# Design review: a minibinder against a DUF503 domain-containing protein

The starting design is a 91-residue minibinder that sets one strand and one helix against a DUF503 domain-containing protein from a Poribacteria bacterium. None of these binders has been made or assayed; all structures and outcomes are computed.

Target sequence: MVVGICTLYLVLPSGSSLKEKRQVVNSIRDRIKSRYNVSIAEVDNHNSIRQITIGIACVSNSLGHARKIMSNIIEFVGQNYIYETFDYEVEII

Starting design: MRIKERMRTLSEDDDSITVEIEYNDSKFTFIISKSEFDPRKYLFFLRRAVAAAVEGGVKAKAESPDGKIKEIELKPGGIYLVIDGKIYEIQ

Here is the predicted structure of the unmutated complex.
């Protein structure tokens, strides 16, 4: 059994509103949930206007499968949203 | 077996972005010129290339989004990009 763990850190462009941040968080969560069998939530910076911190977890019997899921999620978010910065951490255990 | 990967933005100005990519026990710093490259596309190419190079040994082959980079090689002193047969050192 392997567990994939991913944390995404986004900083939105200056001038964003809290409403716009909520829309981005909801979009990321909904689109990832619809495409991948993962658990996903905003896990920090809930009151920040610009900072988004999202946690993602999956269970698999295959290191390659867990790695592929996390890679696809990172690149999907990195290529489909507007941000000032995009950082992440992944651990597969 | 465990996998650990991290990408962190260390600094950014109008001309460049500096990023750290960690894969398992290996850590690399890239300074990417914004005037020559689209940083968003290039960073995701680099993450894939670093992972392949660390797992596959000293040299790995990858194609950049713009088709200019076909190969990344790990050597003493850092990571090297090979573009049209020329070697560029990245710290």
């Amino acid at each position: 059994m392997v567990v994939g763990i991913c944390t995404l850190y986004l900083v939105l462009p200056s001038g964003s509103s809290l409403k716009e941040k909520r829309q981005v968080v909801n979009s990321i969560r909904d689109r990832i949930k619809s495409r991948y069998n993962v658990s996903i939530a905003e896990v920090d910076n809930h009151n920040s206007i610009r900072q988004i911190t999202i946690g993602i977890a999956c269970v698999s019997n295959s290191l390659g499968h867990a790695r592929k899921i996390m890679s696809n999620i990172i690149e999907f978010v990195g290529q489909n949203y507007i941000y000032e910065t995009f950082d992440y951490e992944v651990e597969i255990i | 077996m465990r996998i650990k990967e991290r990408m962190r933005t260390l600094s950014e100005d109008d001309d460049s972005i500096t990023v750290e990519i960690e894969y398992n026990d290996s850590k690399f710093t890239f300074i990417i010129s914004k005037s020559e490259f689209d940083p968003r596309k290039y960073l995701f190419f680099l993450r894939r290339a670093v992972a392949a190079a660390v797992e596959g040994g000293v040299k790995a082959k990858a194609e950049s989004p713009d088709g200019k980079i076909k190969e990344i090689e790990l050597k003493p002193g850092g990571i090297y990009l090979v573009i049209d047969g020329k070697i560029y050192e990245i710290q």

The binder's first strand pairs with a target strand, with I3, E5 and M7 making backbone hydrogen bonds to target I92, V90 and Y88. On the binder's first helix, R40 reaches the target loop at Y81 and Y83, while F44 lies against a target helix and nearby F86. Binder R47 and R48 form salt bridges with target E75, as binder E55 does with target R67.

Every mutation is in the binder, and each trial is compared with the reference, the best design so far.

## 1. R8G

The predicted effect of R8G on binding is detrimental. Position 8, on the first strand, only grazes target D87 as either residue. Elsewhere, binder R2 picks up target V2, and binder R40 loses its hydrogen bond to the backbone of target Y81. Glycine's flexibility may weaken the pairing strand.

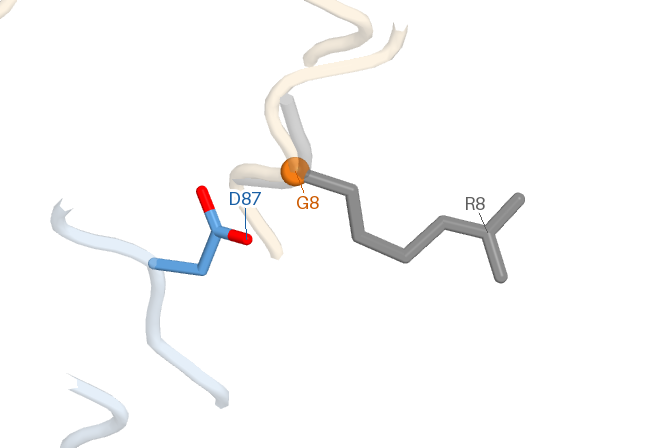
R8G beside target D87, with the old side chain in gray, the new one in orange and target residues in blue. Only one of the repeated predictions is pictured each time, with dashes for its possible hydrogen bonds; the description keeps to bonds found in a majority of the models.

## 2. E5V/Y23E

The computed binding outcome for E5V/Y23E, against the reference, is a large loss. V5 keeps the backbone bond to target V90 but gives up glutamate's hydrogen bond and packing with target Y88, to which binder R47 also stops bonding. On the second strand, E23 turns a hydrogen bond with target R67 into a salt bridge. The pair leaves each mutation's share unresolved.

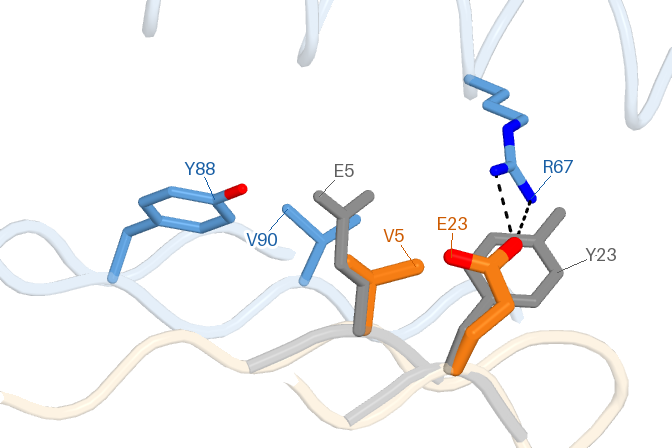
E5V/Y23E with target R67, Y88 and V90.

## 3. T9I

With T9I, predicted affinity worsens. On the first strand, threonine rests against target T85 and hydrogen-bonds to target D87 through both backbone and side chain. Isoleucine keeps only the backbone bond, suggesting that the hydroxyl matters. Binder R40 also shifts from target Y81 and Y83 to the backbone of E84.

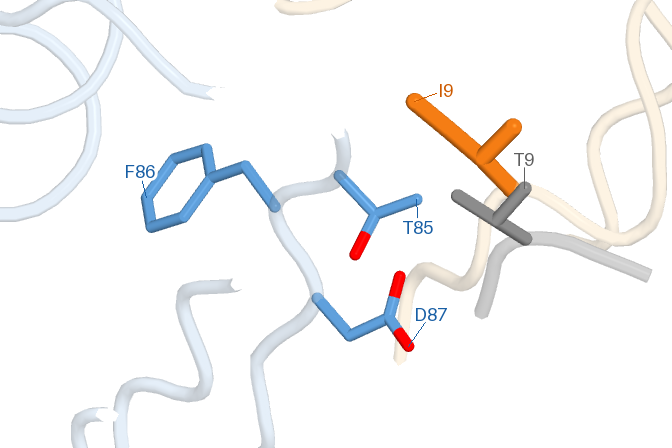
T9I with target T85, F86 and D87.

## 4. R8F

The modelled effect of R8F on binding is strongly detrimental. The variant cannot be placed reliably on the target, and arginine's marginal contact with target D87 does not explain so large a loss.

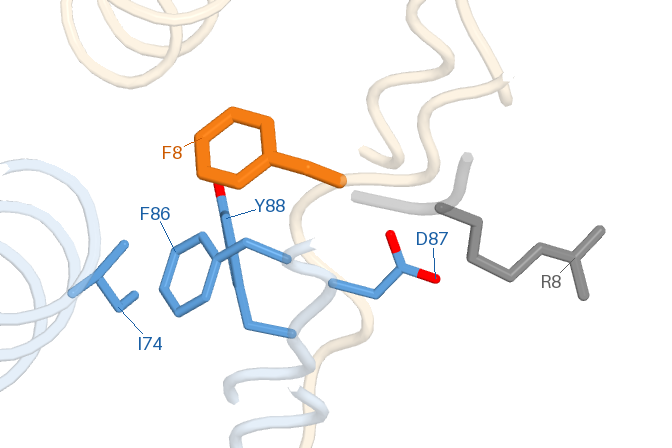
R8F laid onto the reference pose, with target I74, F86, D87 and Y88.

## 5. E5L

For E5L, the predicted binding outcome is a large loss. Leucine preserves the backbone bond to target V90 and the packing against target Y88, but cannot hydrogen-bond to the tyrosine. Binder I3 also leaves target R67, and binder R40 releases target Y81. Hydrophobic contact at position 5 seems a poor substitute for the carboxylate.

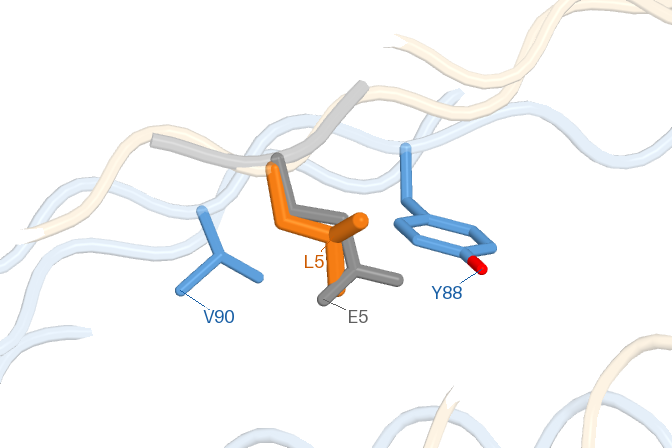
E5L with target Y88 and V90.

## 6. E5A/R6K

With E5A/R6K, computed affinity worsens sharply. In the reference, these strand neighbors lie against target Y88 and E89, respectively; the variant yields no dependable model of the complex. Removing the carboxylate is a plausible cause, though lysine's contribution is not isolated.

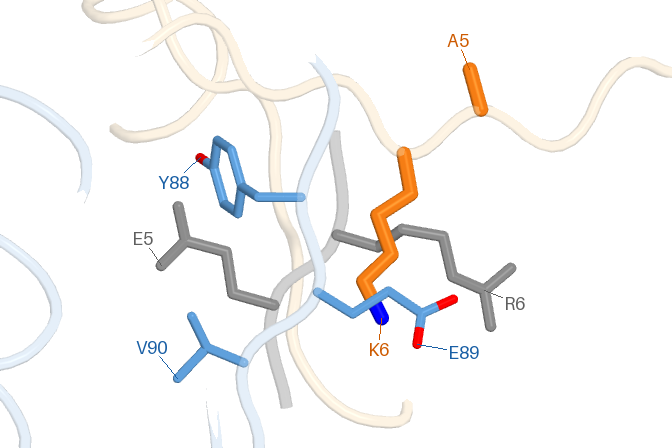
E5A/R6K laid onto the reference pose, with target Y88, E89 and V90.

## 7. R8E

The predicted effect of R8E on binding is about neutral, and the reference stays. Glutamate, like arginine, only brushes target D87. Since charge reversal is tolerated while glycine and phenylalanine are not, position 8 may simply prefer a long polar side chain.

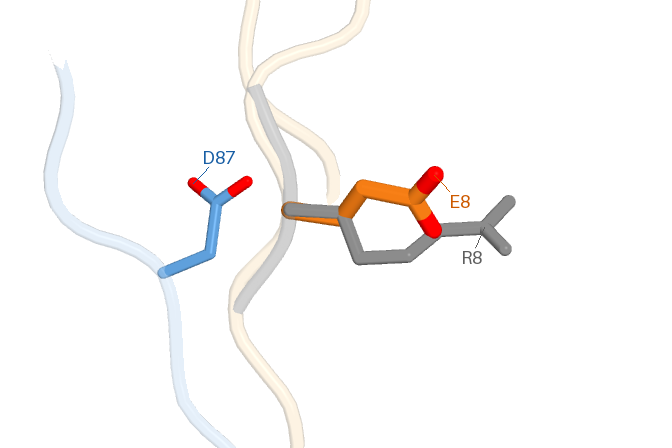
R8E beside target D87.

## 8. R47L

The modelled binding outcome for R47L is a loss. From the helix, arginine hydrogen-bonds to target S71 and Y88 and pairs with target E75; leucine retains only packing against Y88. Target R67 also switches its salt bridge from binder E55 to binder E5. This site appears to need arginine's reach and polar tip.

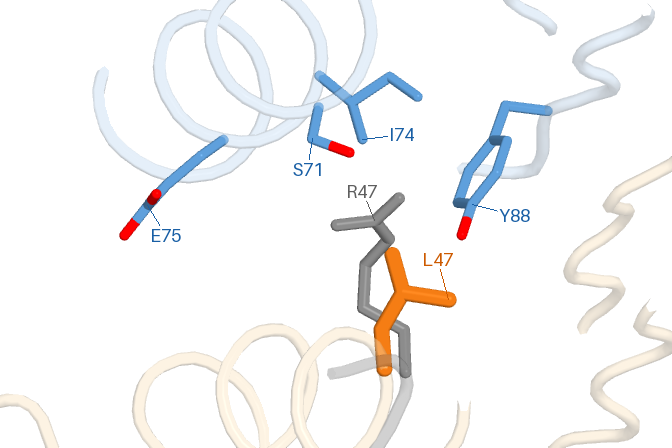
R47L with target S71, I74, E75 and Y88.

## 9. E5M/R40A

With E5M/R40A, expected affinity worsens. M5 holds the backbone bond to target V90 but loses the contacts with target Y88. On the helix, A40 gives up the bond to target Y81 and only skims target G78 and Y83. Either change could account for the decline.

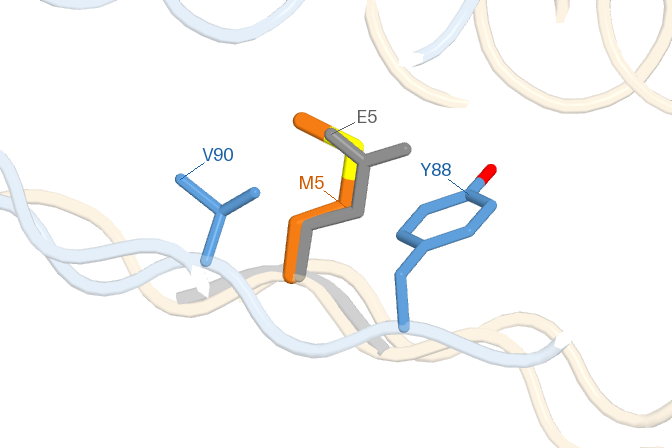
E5M with target Y88 and V90.

## 10. R8F/A51R

The computed effect of R8F/A51R on binding is strongly detrimental. In the reference, binder R8 has only slight contact with target D87, as does the helix residue A51 with target R67. No trustworthy pose emerges for the variant. R8F alone behaves similarly, so this says little about A51R.

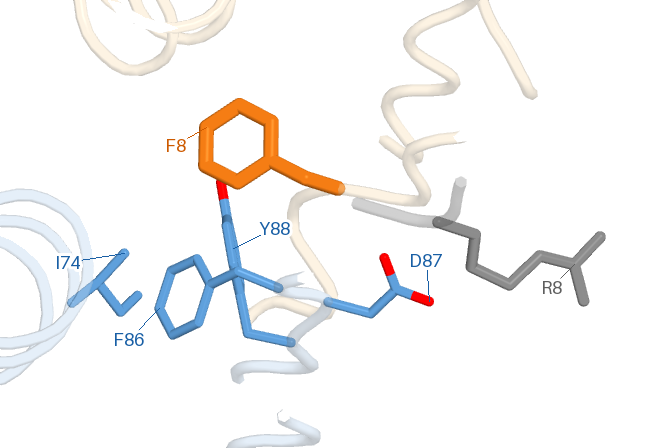
R8F laid onto the reference pose, with target I74, F86, D87 and Y88.

## 11. K4L/R6M

The predicted binding outcome for K4L/R6M is a loss. Before and after, strand position 4 grazes target V90 and position 6 rests on target E89, so the contacts offer no explanation. Removing positive charge near an acidic target strand is one possible cost.

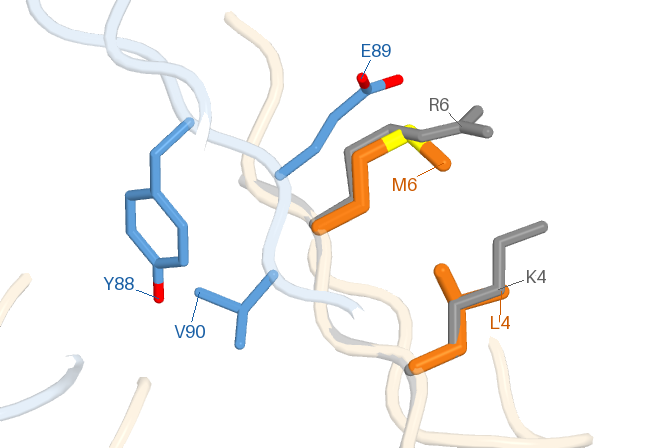
K4L/R6M with target Y88, E89 and V90.

## 12. E5V

With E5V alone, modelled affinity worsens sharply. The complex is too uncertain to read contacts from, but valine cannot reproduce glutamate's side-chain hydrogen bond to target Y88. E5V could therefore account for trial 2, leaving the value of Y23E unknown.

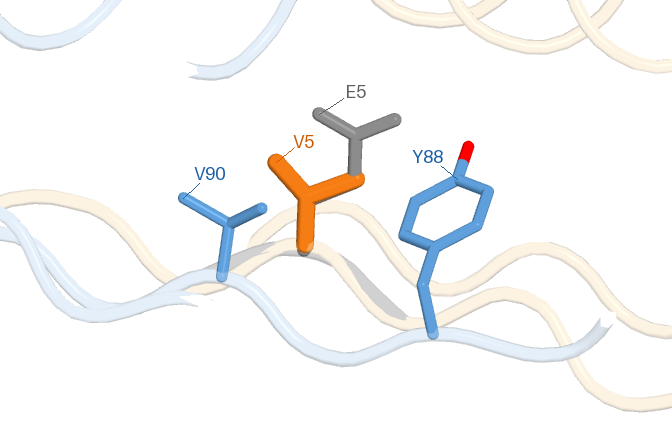
E5V with target Y88 and V90.

## 13. E5R/F44A

The predicted effect of E5R/F44A on binding is strongly detrimental. The pair reverses the charge facing target Y88 and removes the ring covering target I74, E75, G78, Q79 and F86. No reliable pose results, and the cost cannot be divided between the mutations. The starting design remains the reference.

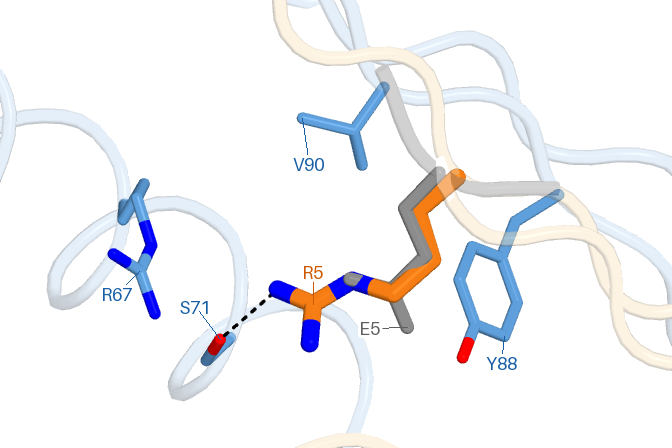
E5R with target R67, S71, Y88 and V90.

## 14. F44K

The computed binding outcome for F44K is a gain, and the variant becomes the reference. Of phenylalanine's broad footprint, lysine keeps only packing against target E75, while neighboring binder L43 now meets target F86. A positive charge may suit the acidic E75, although no salt bridge is modelled for K44. The gain comes despite losing the bond between binder R40 and target Y81, so that bond alone does not decide outcomes.

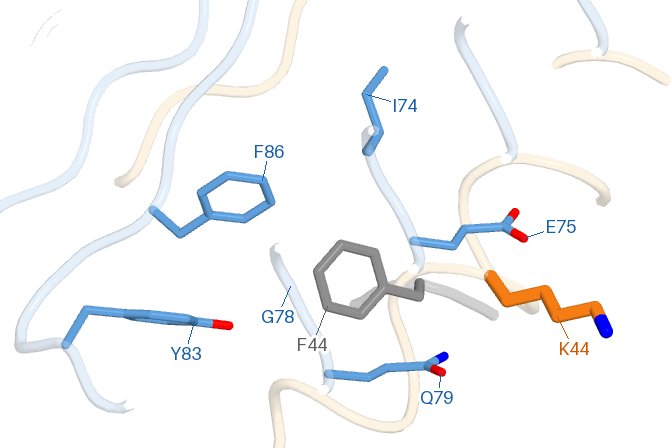
F44K with target I74, E75, G78, Q79, Y83 and F86.

## 15. V58K/E71V

With V58K/E71V, predicted affinity improves, and both mutations join F44K in the reference. Both positions lie in binder loops, with no persistent target contact before or after. Binder R40 regains its bond to target Y81. The benefit may be indirect, through loop conformation or a more positive net charge, and neither mutation can be credited alone.

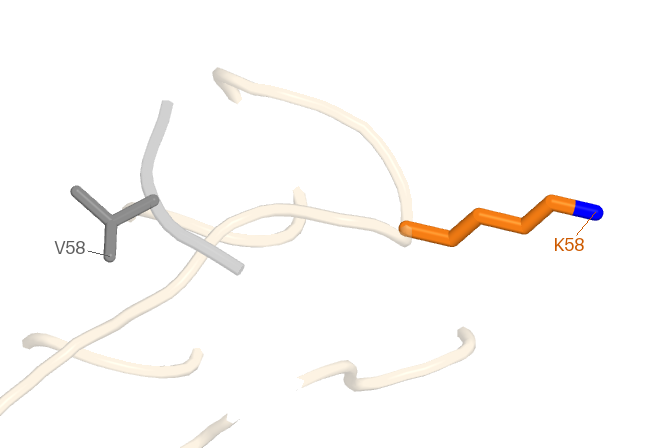
V58K, with the old binder laid onto the new pose and no target residue near enough to draw.

## 16. R40A/L43F

The modelled effect of R40A/L43F on binding is detrimental. On the helix, A40 loses the bond to target Y81. F43 keeps leucine's contact with target F86 but trades target I74 for G78, and binder M7 loses its packing against F86. Both trials containing R40A fare worse, though neither isolates it.

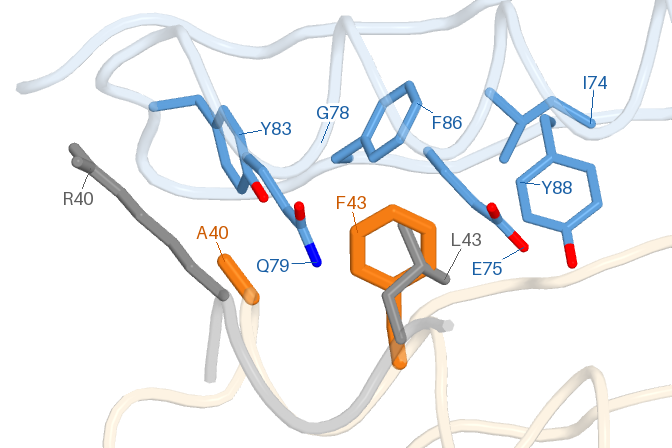
R40A/L43F with target I74, E75, G78, Q79, Y83, F86 and Y88.

## 17. F45L

The predicted binding outcome for F45L is a loss. Neither residue at this helix position steadily touches the target, yet binder R40 loses its bond to target Y81. Phenylalanine may help hold the helix in place within the binder.

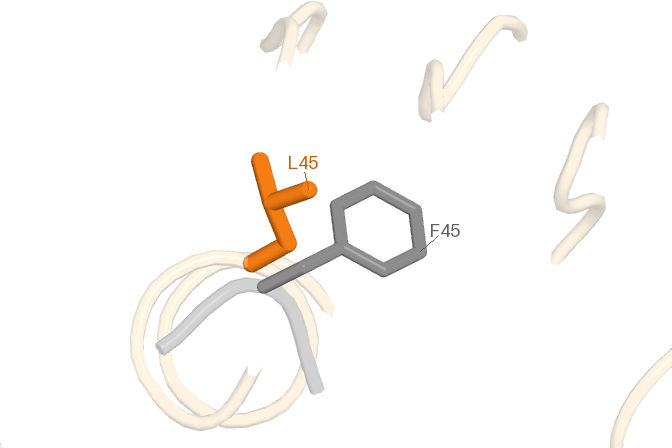
F45L, with no target residue near enough to draw.

## The final design and what the target wants

The best design is the one from trial 15, carrying F44K/V58K/E71V. Its predicted binding is far better than that of the starting design, and its interface is modelled with confidence.

Final design: MRIKERMRTLSEDDDSITVEIEYNDSKFTFIISKSEFDPRKYLKFLRRAVAAAVEGGKKAKAESPDGKIKVIELKPGGIYLVIDGKIYEIQ

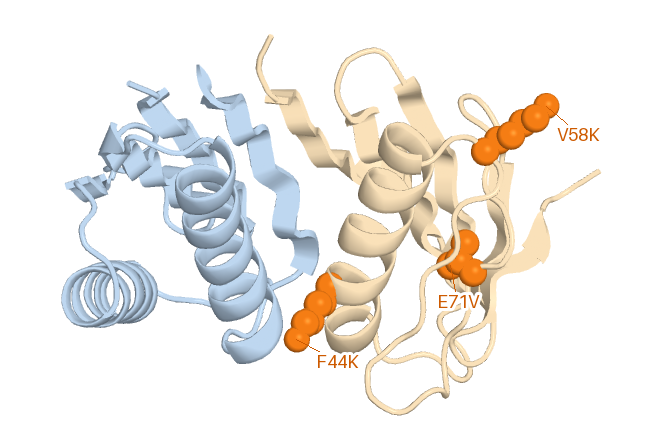
The final complex, with the target in pale blue, the binder in pale orange and side chains that differ from the start as orange spheres.

The predictions favor a binder strand paired along target D87 to I92, with hydrophobic I3 and M7 supplying packing. They favor glutamate at binder position 5, facing target Y88, and threonine at position 9, facing target D87, apparently for their side-chain hydrogen bonds.

On the binder helix, they favor arginine at 47 to span target S71, E75 and Y88, and lysine over phenylalanine at 44, beside E75. The best design also keeps L43 against target I74 and F86, and R40 at target Y81; these were changed only in combination. Its salt bridges from R48 to target E75 and from E55 to target R67 were never probed by mutating either residue.

The predictions argue against hydrophobic replacements at binder positions 5, 9 and 47, or at 4 and 6 together. Positions with little or no target contact also need care: the models favor keeping F45 and avoiding glycine or phenylalanine at position 8.